# Designing a minibinder against Lct51

The target is Lct51, a protein from Actinomycetes; the sequence used here may be a single domain of it.

Target sequence: MAFTSTIRGMFQRPRARSESMTSTAEANKAVILRLYEEAVNRAEFEVADEITAPDAVMHNALYSGRTGPEVIKSTWESLHESFSDLRFEIEGIVADGDSVAVRGVTTGRHTGTFRGHAPTGRSVSQRAHVFYGLKGGRITEVWPLVDHMGLQQQITGA

Starting design, a minibinder of 92 residues: SRRERRRERRERRRERREYSEEEILEDYKEVMEDLEELLEETPNENVEYYIEKGKELMKNADGDGAVEAMEQFLKQADLVIEQGERRIERRR

The site on the target centers on a helix carrying Glu70, Ser74, Glu77, Ser78 and Glu81. Beside it lie a loop with Leu62, Tyr63 and Arg66 and another running from Gly112 to Ala118. The binder faces the site with helix 3, the loop leading into it, and helix 4.

All structures and binding effects described here are computed, not measured in a laboratory. Each step makes one substitution in the working design, meaning the best binder so far, and is compared with that design.

## Around the target helix

Step 1 is E45Y in binder helix 3, where Glu45 hydrogen-bonds to and rests against the target's Tyr63 and Thr75. Scoring E45Y suggests poorer binding, so Glu45 stays. The variant has no reliable modeled placement on the target. A bulky, neutral ring may be unable to reproduce the carboxylate's polar contacts.

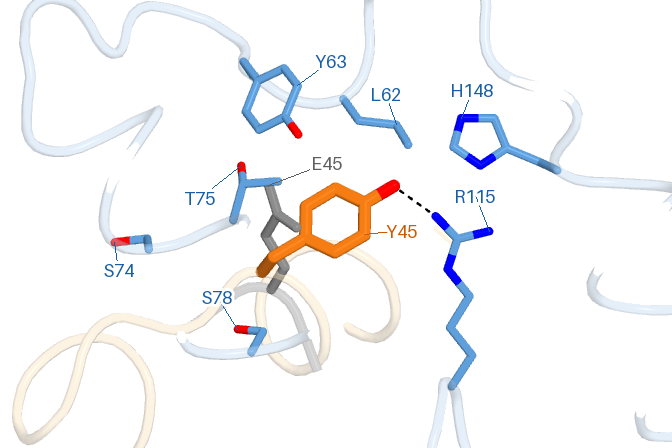
E45Y, with the old side chain in gray, the new in orange, and target residues including Tyr63, Thr75 and Arg115 in blue. In every panel, a dashed line is a polar contact in that particular model; a bond that most other predictions lack is treated as absent in the text.

Step 2 is R87K in binder helix 4. Arg87 hydrogen-bonds to the target's Ser74 and Ser78, lies against Glu77 and forms a salt bridge with Glu81. Modeled here, lysine appears to impair binding, and it is dropped. The complex is too uncertain to read for contacts. Since lysine keeps the charge, arginine's reach and branched hydrogen-bonding group probably matter too.

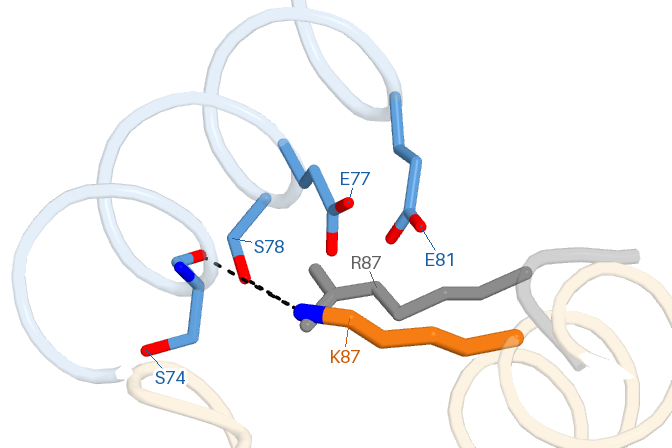
R87K beside the target's Ser74, Glu77, Ser78 and Glu81.

Step 3, L79E, replaces a helix 4 leucine that only grazes the target's Thr113 and Ala118. The computed binding call is a loss, and Leu79 stays. No dependable bound arrangement emerges, but a charge may be costly beside the methyl groups of threonine and alanine.

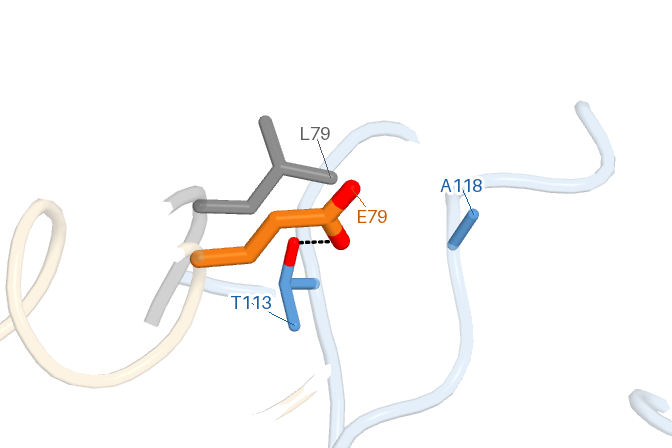
L79E with the target's Thr113 and Ala118.

Step 4 is T42G in the binder loop, where Thr42 makes marginal contact with the target's Glu70. Scoring it suggests better binding, and Gly42 joins the working design. The glycine merely brushes the target's Arg66, so contacts do not explain the gain. Its wider range of backbone angles may help the loop settle against the site.

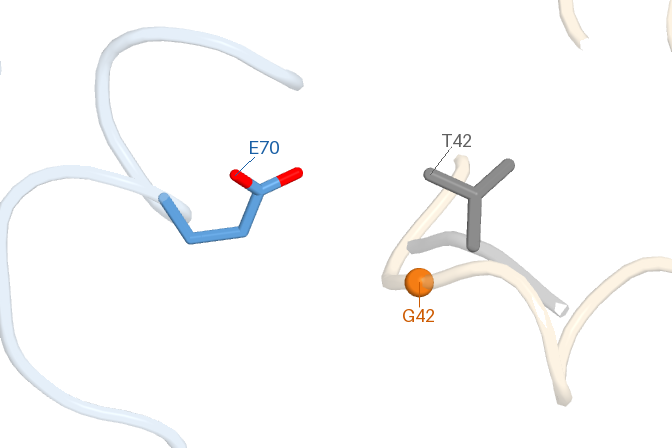
T42G near the target's Glu70.

Step 5, R87N, replaces the binder arginine that still bonds to the target's Ser74 and Ser78 and pairs with Glu81. The modeled asparagine appears to impair binding severely, and Arg87 is retained. The variant cannot be placed with confidence. Asparagine gives up charge as well as reach, both plausibly needed at this acidic helix.

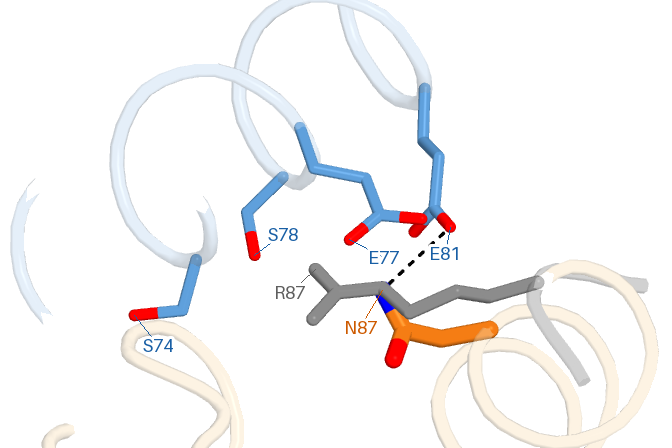
R87N facing the target's Ser74, Glu77, Ser78 and Glu81.

## The target loops and the binder scaffold

Step 6 is E48Q in binder helix 3, where Glu48 forms a salt bridge with the target's Arg66. The predicted binding call is a large gain, and Gln48 is carried forward. It rests against the target's Leu62, as binder Tyr49 now does too. Binder Tyr50 gains contact with target Arg115, and binder Gln76 bonds to the backbone of target Gly116, while binder Asn46 loses its bond to the Arg115 backbone. A neutral amide probably sits more easily than a charge beside leucine, which could outweigh an exposed salt bridge.

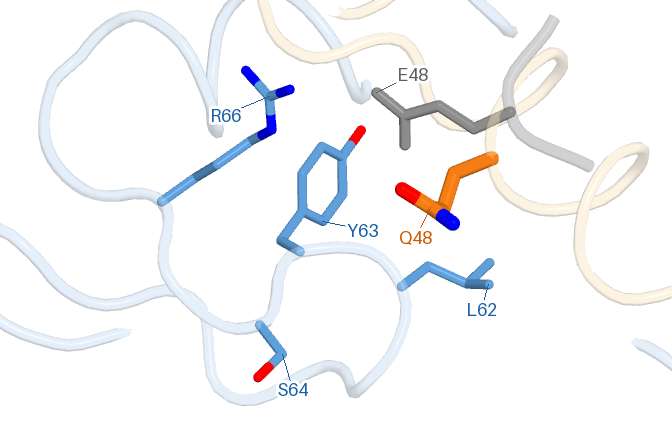
E48Q with the target's Leu62, Tyr63, Ser64 and Arg66.

Step 7, I24L, falls in binder helix 2, where Ile24 has no consistent contact with the target. Scoring suggests essentially unchanged binding, so Ile24 stays. Leucine is likewise out of contact, as expected for a similar side chain away from the site. Two hydrogen bonds disappear at no evident cost: binder Asn44's backbone to target Ser74, and binder Gln83 to the backbone of target Glu81.

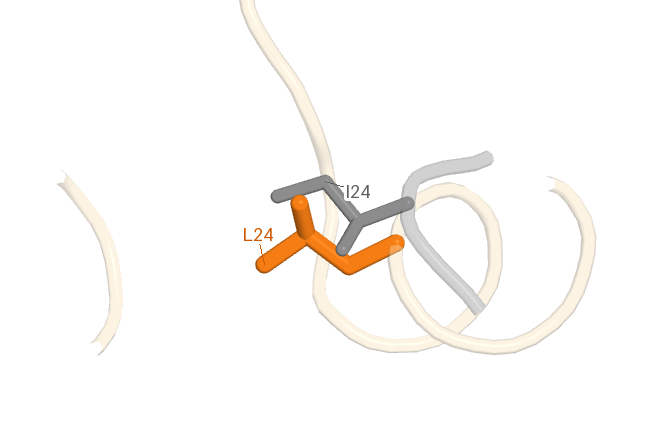
I24L, with no target residue near enough to be drawn.

Step 8 is Q76N in binder helix 4. Gln76 lies against the target's Gly116 and hydrogen-bonds to its backbone. In the model, the shorter amide appears to leave binding about the same, and Gln76 remains. Asn76 loses the packing but keeps the hydrogen bond, so either length seems adequate.

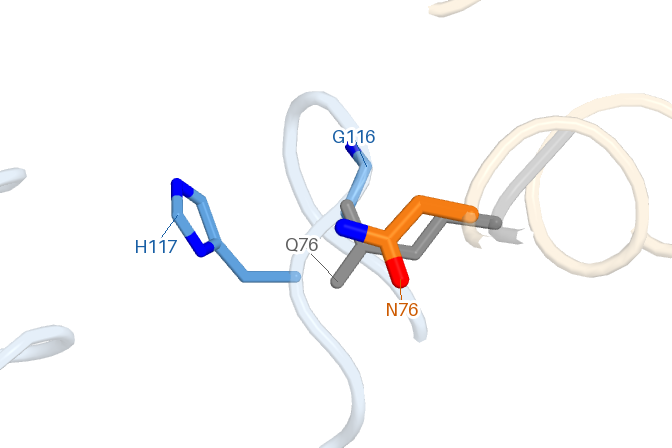
Q76N beside the target's Gly116 and His117.

## The binder loop and helix 4

Step 9, R90D, alters a helix 4 arginine that forms salt bridges with the target's Glu77 and Glu81. The computed call is a large loss of binding, and Arg90 stays. Asp90 makes no lasting target contact and is probably repelled by the glutamates. Contacts also shift farther off: binder Pro43 loses its packing against target Tyr63 and Ser74, and binder Glu45 trades a salt bridge with target Arg115 for contacts with Ser74 and Thr75.

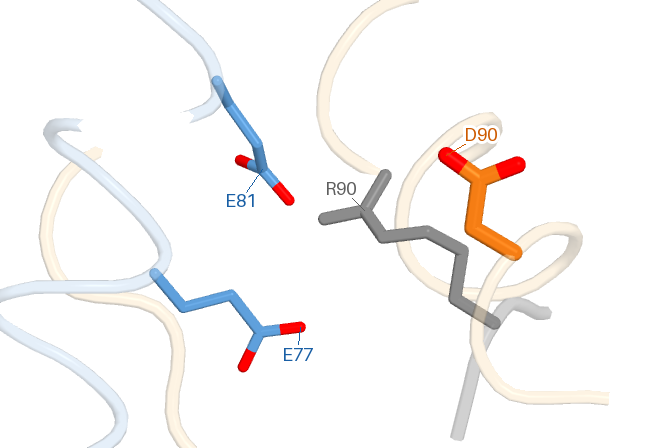
R90D opposite the target's Glu77 and Glu81.

Step 10 is P43Y in the binder loop. Pro43 nestles among the target's Tyr63, Arg66, Glu70 and Ser74, with a backbone hydrogen bond to Ser74. Scoring P43Y suggests much poorer binding, and it is discarded. There is no trustworthy bound structure. Tyrosine may fit this spot badly, and it lacks proline's restraint on the backbone.

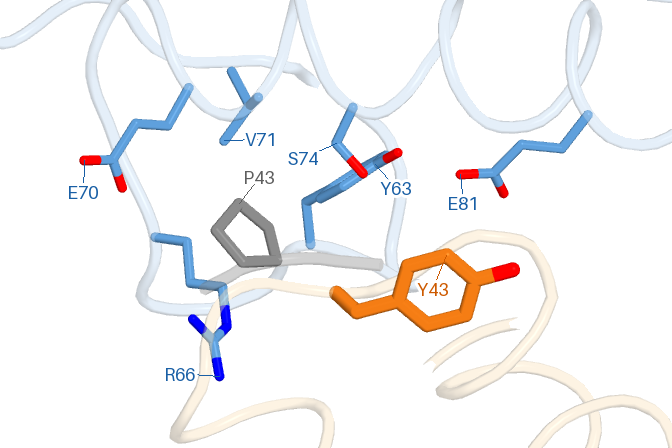
P43Y, with the variant laid onto the earlier design's pose, among target residues including Tyr63, Arg66, Glu70 and Ser74.

Step 11 is Q83S in binder helix 4, where Gln83 lies against the target's Glu81 and Thr113 and hydrogen-bonds to the backbone of each. As modeled, serine appears to impair binding greatly, so Gln83 stays. The variant's placement is uncertain, but serine is probably too short to span the target's helix and loop.

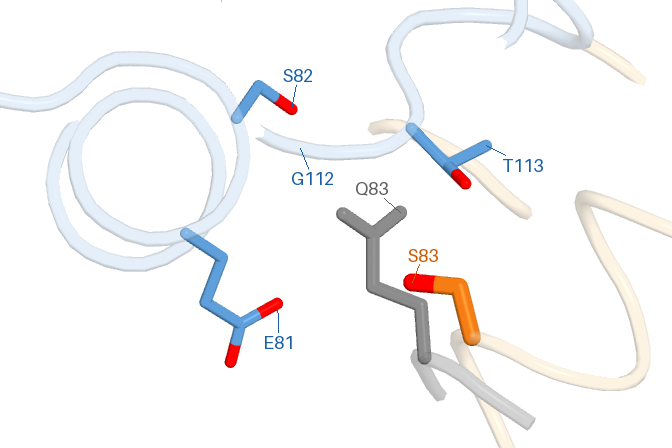
Q83S with the target's Glu81, Ser82, Gly112 and Thr113.

Step 12, L39M, changes a helix 2 residue whose backbone hydrogen-bonds to the target's Arg66. The predicted binding call is a large loss, and Leu39 is retained. Met39 only skims Arg66. Binder Pro43 and Asn44 lose contacts with target Ser74, and binder Gln76 loses its bond to target Gly116. Leucine's branched side chain may act indirectly, holding the backbone and the following loop in position.

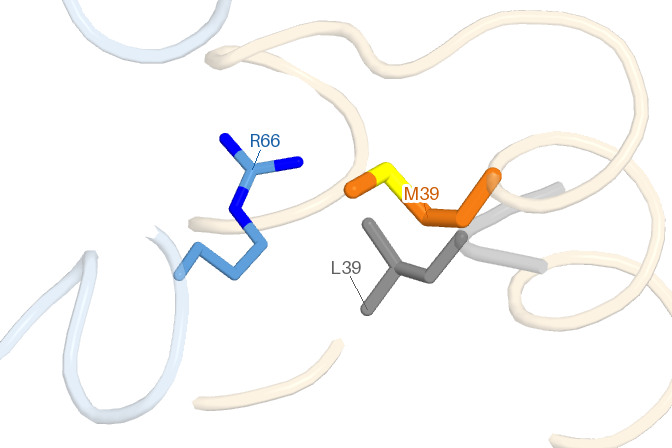
L39M near the target's Arg66.

Step 13, P43Q, replaces the binder proline seated against the target's Tyr63, Arg66, Glu70 and Ser74. Scoring suggests far poorer binding, and Pro43 stays. Gln43 touches and hydrogen-bonds to Arg66 but leaves the other partners, and losses elsewhere include binder Glu45's salt bridge to target Arg115. Together with P43Y, this points to a need for proline's compact, rigid ring.

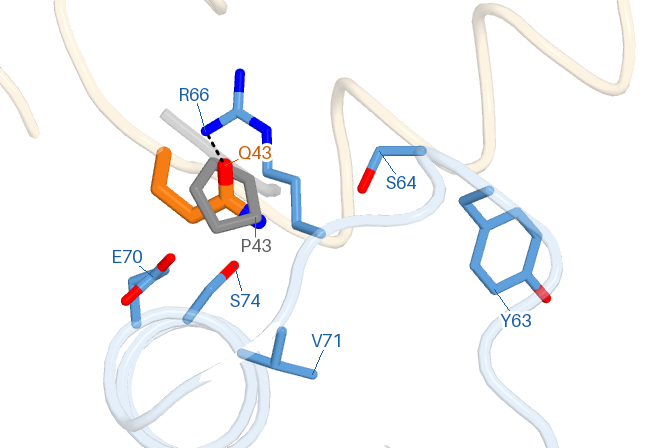
P43Q among target residues including Tyr63, Arg66, Glu70 and Ser74.

## The target loop around Arg115

Step 14 is V80A in binder helix 4, where Val80 has only faint contact with the target's Thr113 and Gly116. The modeled alanine appears to impair binding sharply and is not kept. No reliable complex is obtained, and valine's sparse contacts do not account for the loss. It may support the binder's own packing beneath the interface.

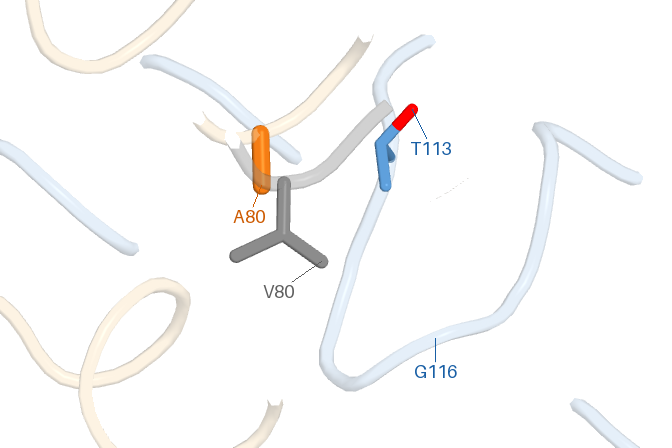
V80A with the target's Thr113 and Gly116.

Step 15 is N46D in binder helix 3. Asn46 lightly touches the target's Ser78, Glu81, Ser82 and Thr113 through Arg115. The computed binding call is a large loss, so Asn46 stays. Asp46 does gain a salt bridge to Arg115 and a bond to its backbone, but binder Pro43 loses target Tyr63 and binder Tyr49 loses target Leu62, among other shifts. Enclosing a negative charge near Glu81 may cost more than the new pairing returns.

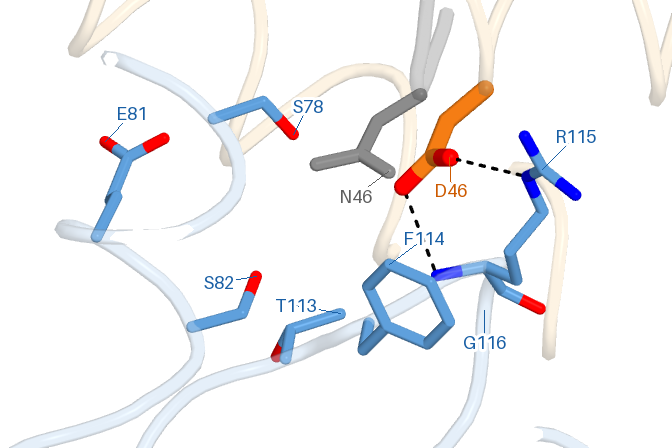
N46D among target residues including Ser78, Glu81, Ser82 and Arg115.

Step 16, Y50Q, replaces a helix 3 tyrosine that lies against the target's Arg115 and Gly116. Scoring Y50Q suggests better binding, and Gln50 enters the working design. It hardly reaches either residue, but binder Asn46 regains its hydrogen bond to the Arg115 backbone. The bonds from binder Asn44 to target Ser74 and binder Gln76 to target Gly116 are lost. Removing the ring may let the target loop fit better against Asn46.

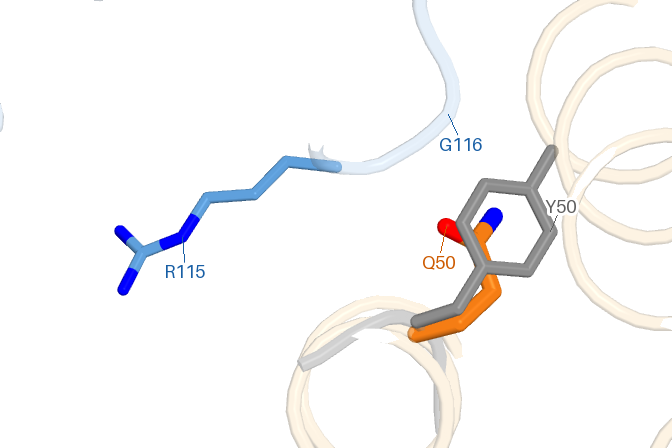
Y50Q beside the target's Arg115 and Gly116.

## The flanks of the target helix

Step 17 applies Q83S with Gln50 now present. Binder Gln83 rests against the target's Glu81 and Thr113 and bonds to the Thr113 backbone. In this model, serine appears to impair binding greatly, and Gln83 remains. Ser83 scarcely reaches either partner, binder Leu79 loses its packing with Thr113, and binder Arg87 and Arg90 lose their salt bridges to target Glu77. Glutamine's length seems to help seat much of helix 4.

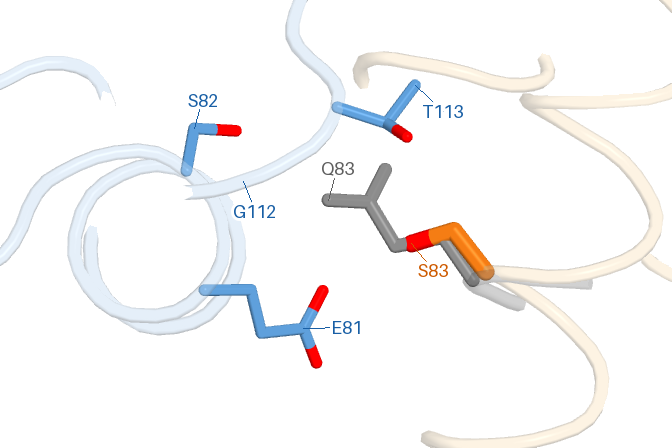
Q83S beside the target's Glu81, Ser82, Gly112 and Thr113.

Step 18, G42T, restores the starting residue in the binder loop, where Gly42 just brushes the target's Arg66. The predicted binding call is a loss, and Gly42 stays. Thr42 has no persistent target contact. Binder Asn44, Glu45 and Asn46 gain hydrogen bonds to the target helix, but Pro43 loses packing against target Tyr63 and Ser74, and Glu45 loses its salt bridge to target Arg115. As in step 4, glycine seems to help by positioning its neighbors.

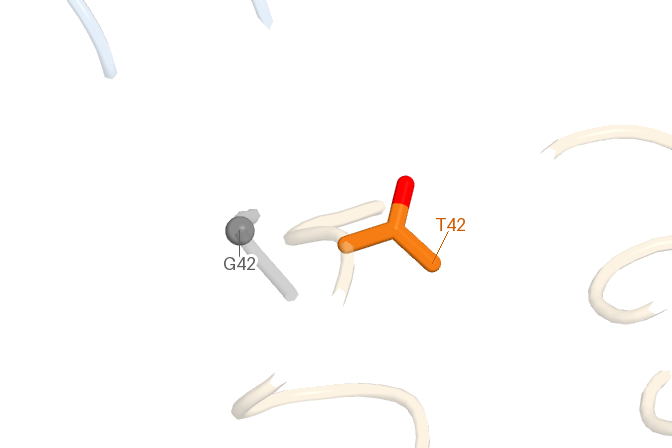
G42T, with the old binder laid onto the new pose and no target residue near enough to be drawn.

## The whole interface

The best design is the one from step 16. It carries T42G/E48Q/Y50Q and is predicted to bind far better than the start, with a confidently modeled interface.

Final sequence: SRRERRRERRERRRERREYSEEEILEDYKEVMEDLEELLEEGPNENVQYQIEKGKELMKNADGDGAVEAMEQFLKQADLVIEQGERRIERRR

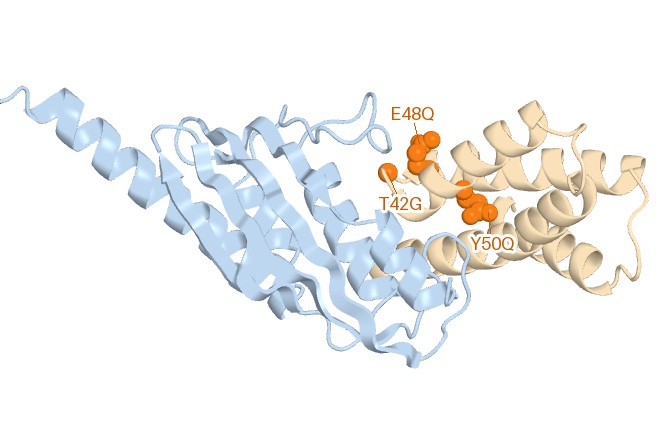
The whole final complex, with the target in pale blue, the binder in pale orange and the side chains changed by T42G/E48Q/Y50Q as orange spheres.

Opposite the target's acidic helix, the predictions favor long, positive side chains. Binder Arg87 and Arg90 pair with Glu77 and Glu81, and even lysine falls short at position 87. Binder Arg91, which is never varied, pairs with Glu70 and Glu77. Along the same binder helix, position 83 favors a long amide that reaches the backbone of target Thr113, supported by nonpolar Leu79 and Val80. Position 76 accepts either amide.

Near the target's Leu62, Tyr63 and Arg66, the predictions favor a binder with leucine at 39, flexible glycine at 42 and rigid proline at 43. Glutamate at 45 links target Tyr63 and Arg115, while neutral glutamine at 48 joins Tyr49 against target Leu62. Beside target Arg115, the favored binder residues are neutral amides, Asn46 and Gln50.

The predictions argue against acidic residues at binder positions 46, 48, 79 and 90, tyrosine at 43, 45 and 50, and shorter side chains at 80, 83 and 87. They also argue against adding a salt bridge or hydrogen bond when it comes at the expense of packing against the target's Leu62 and Tyr63.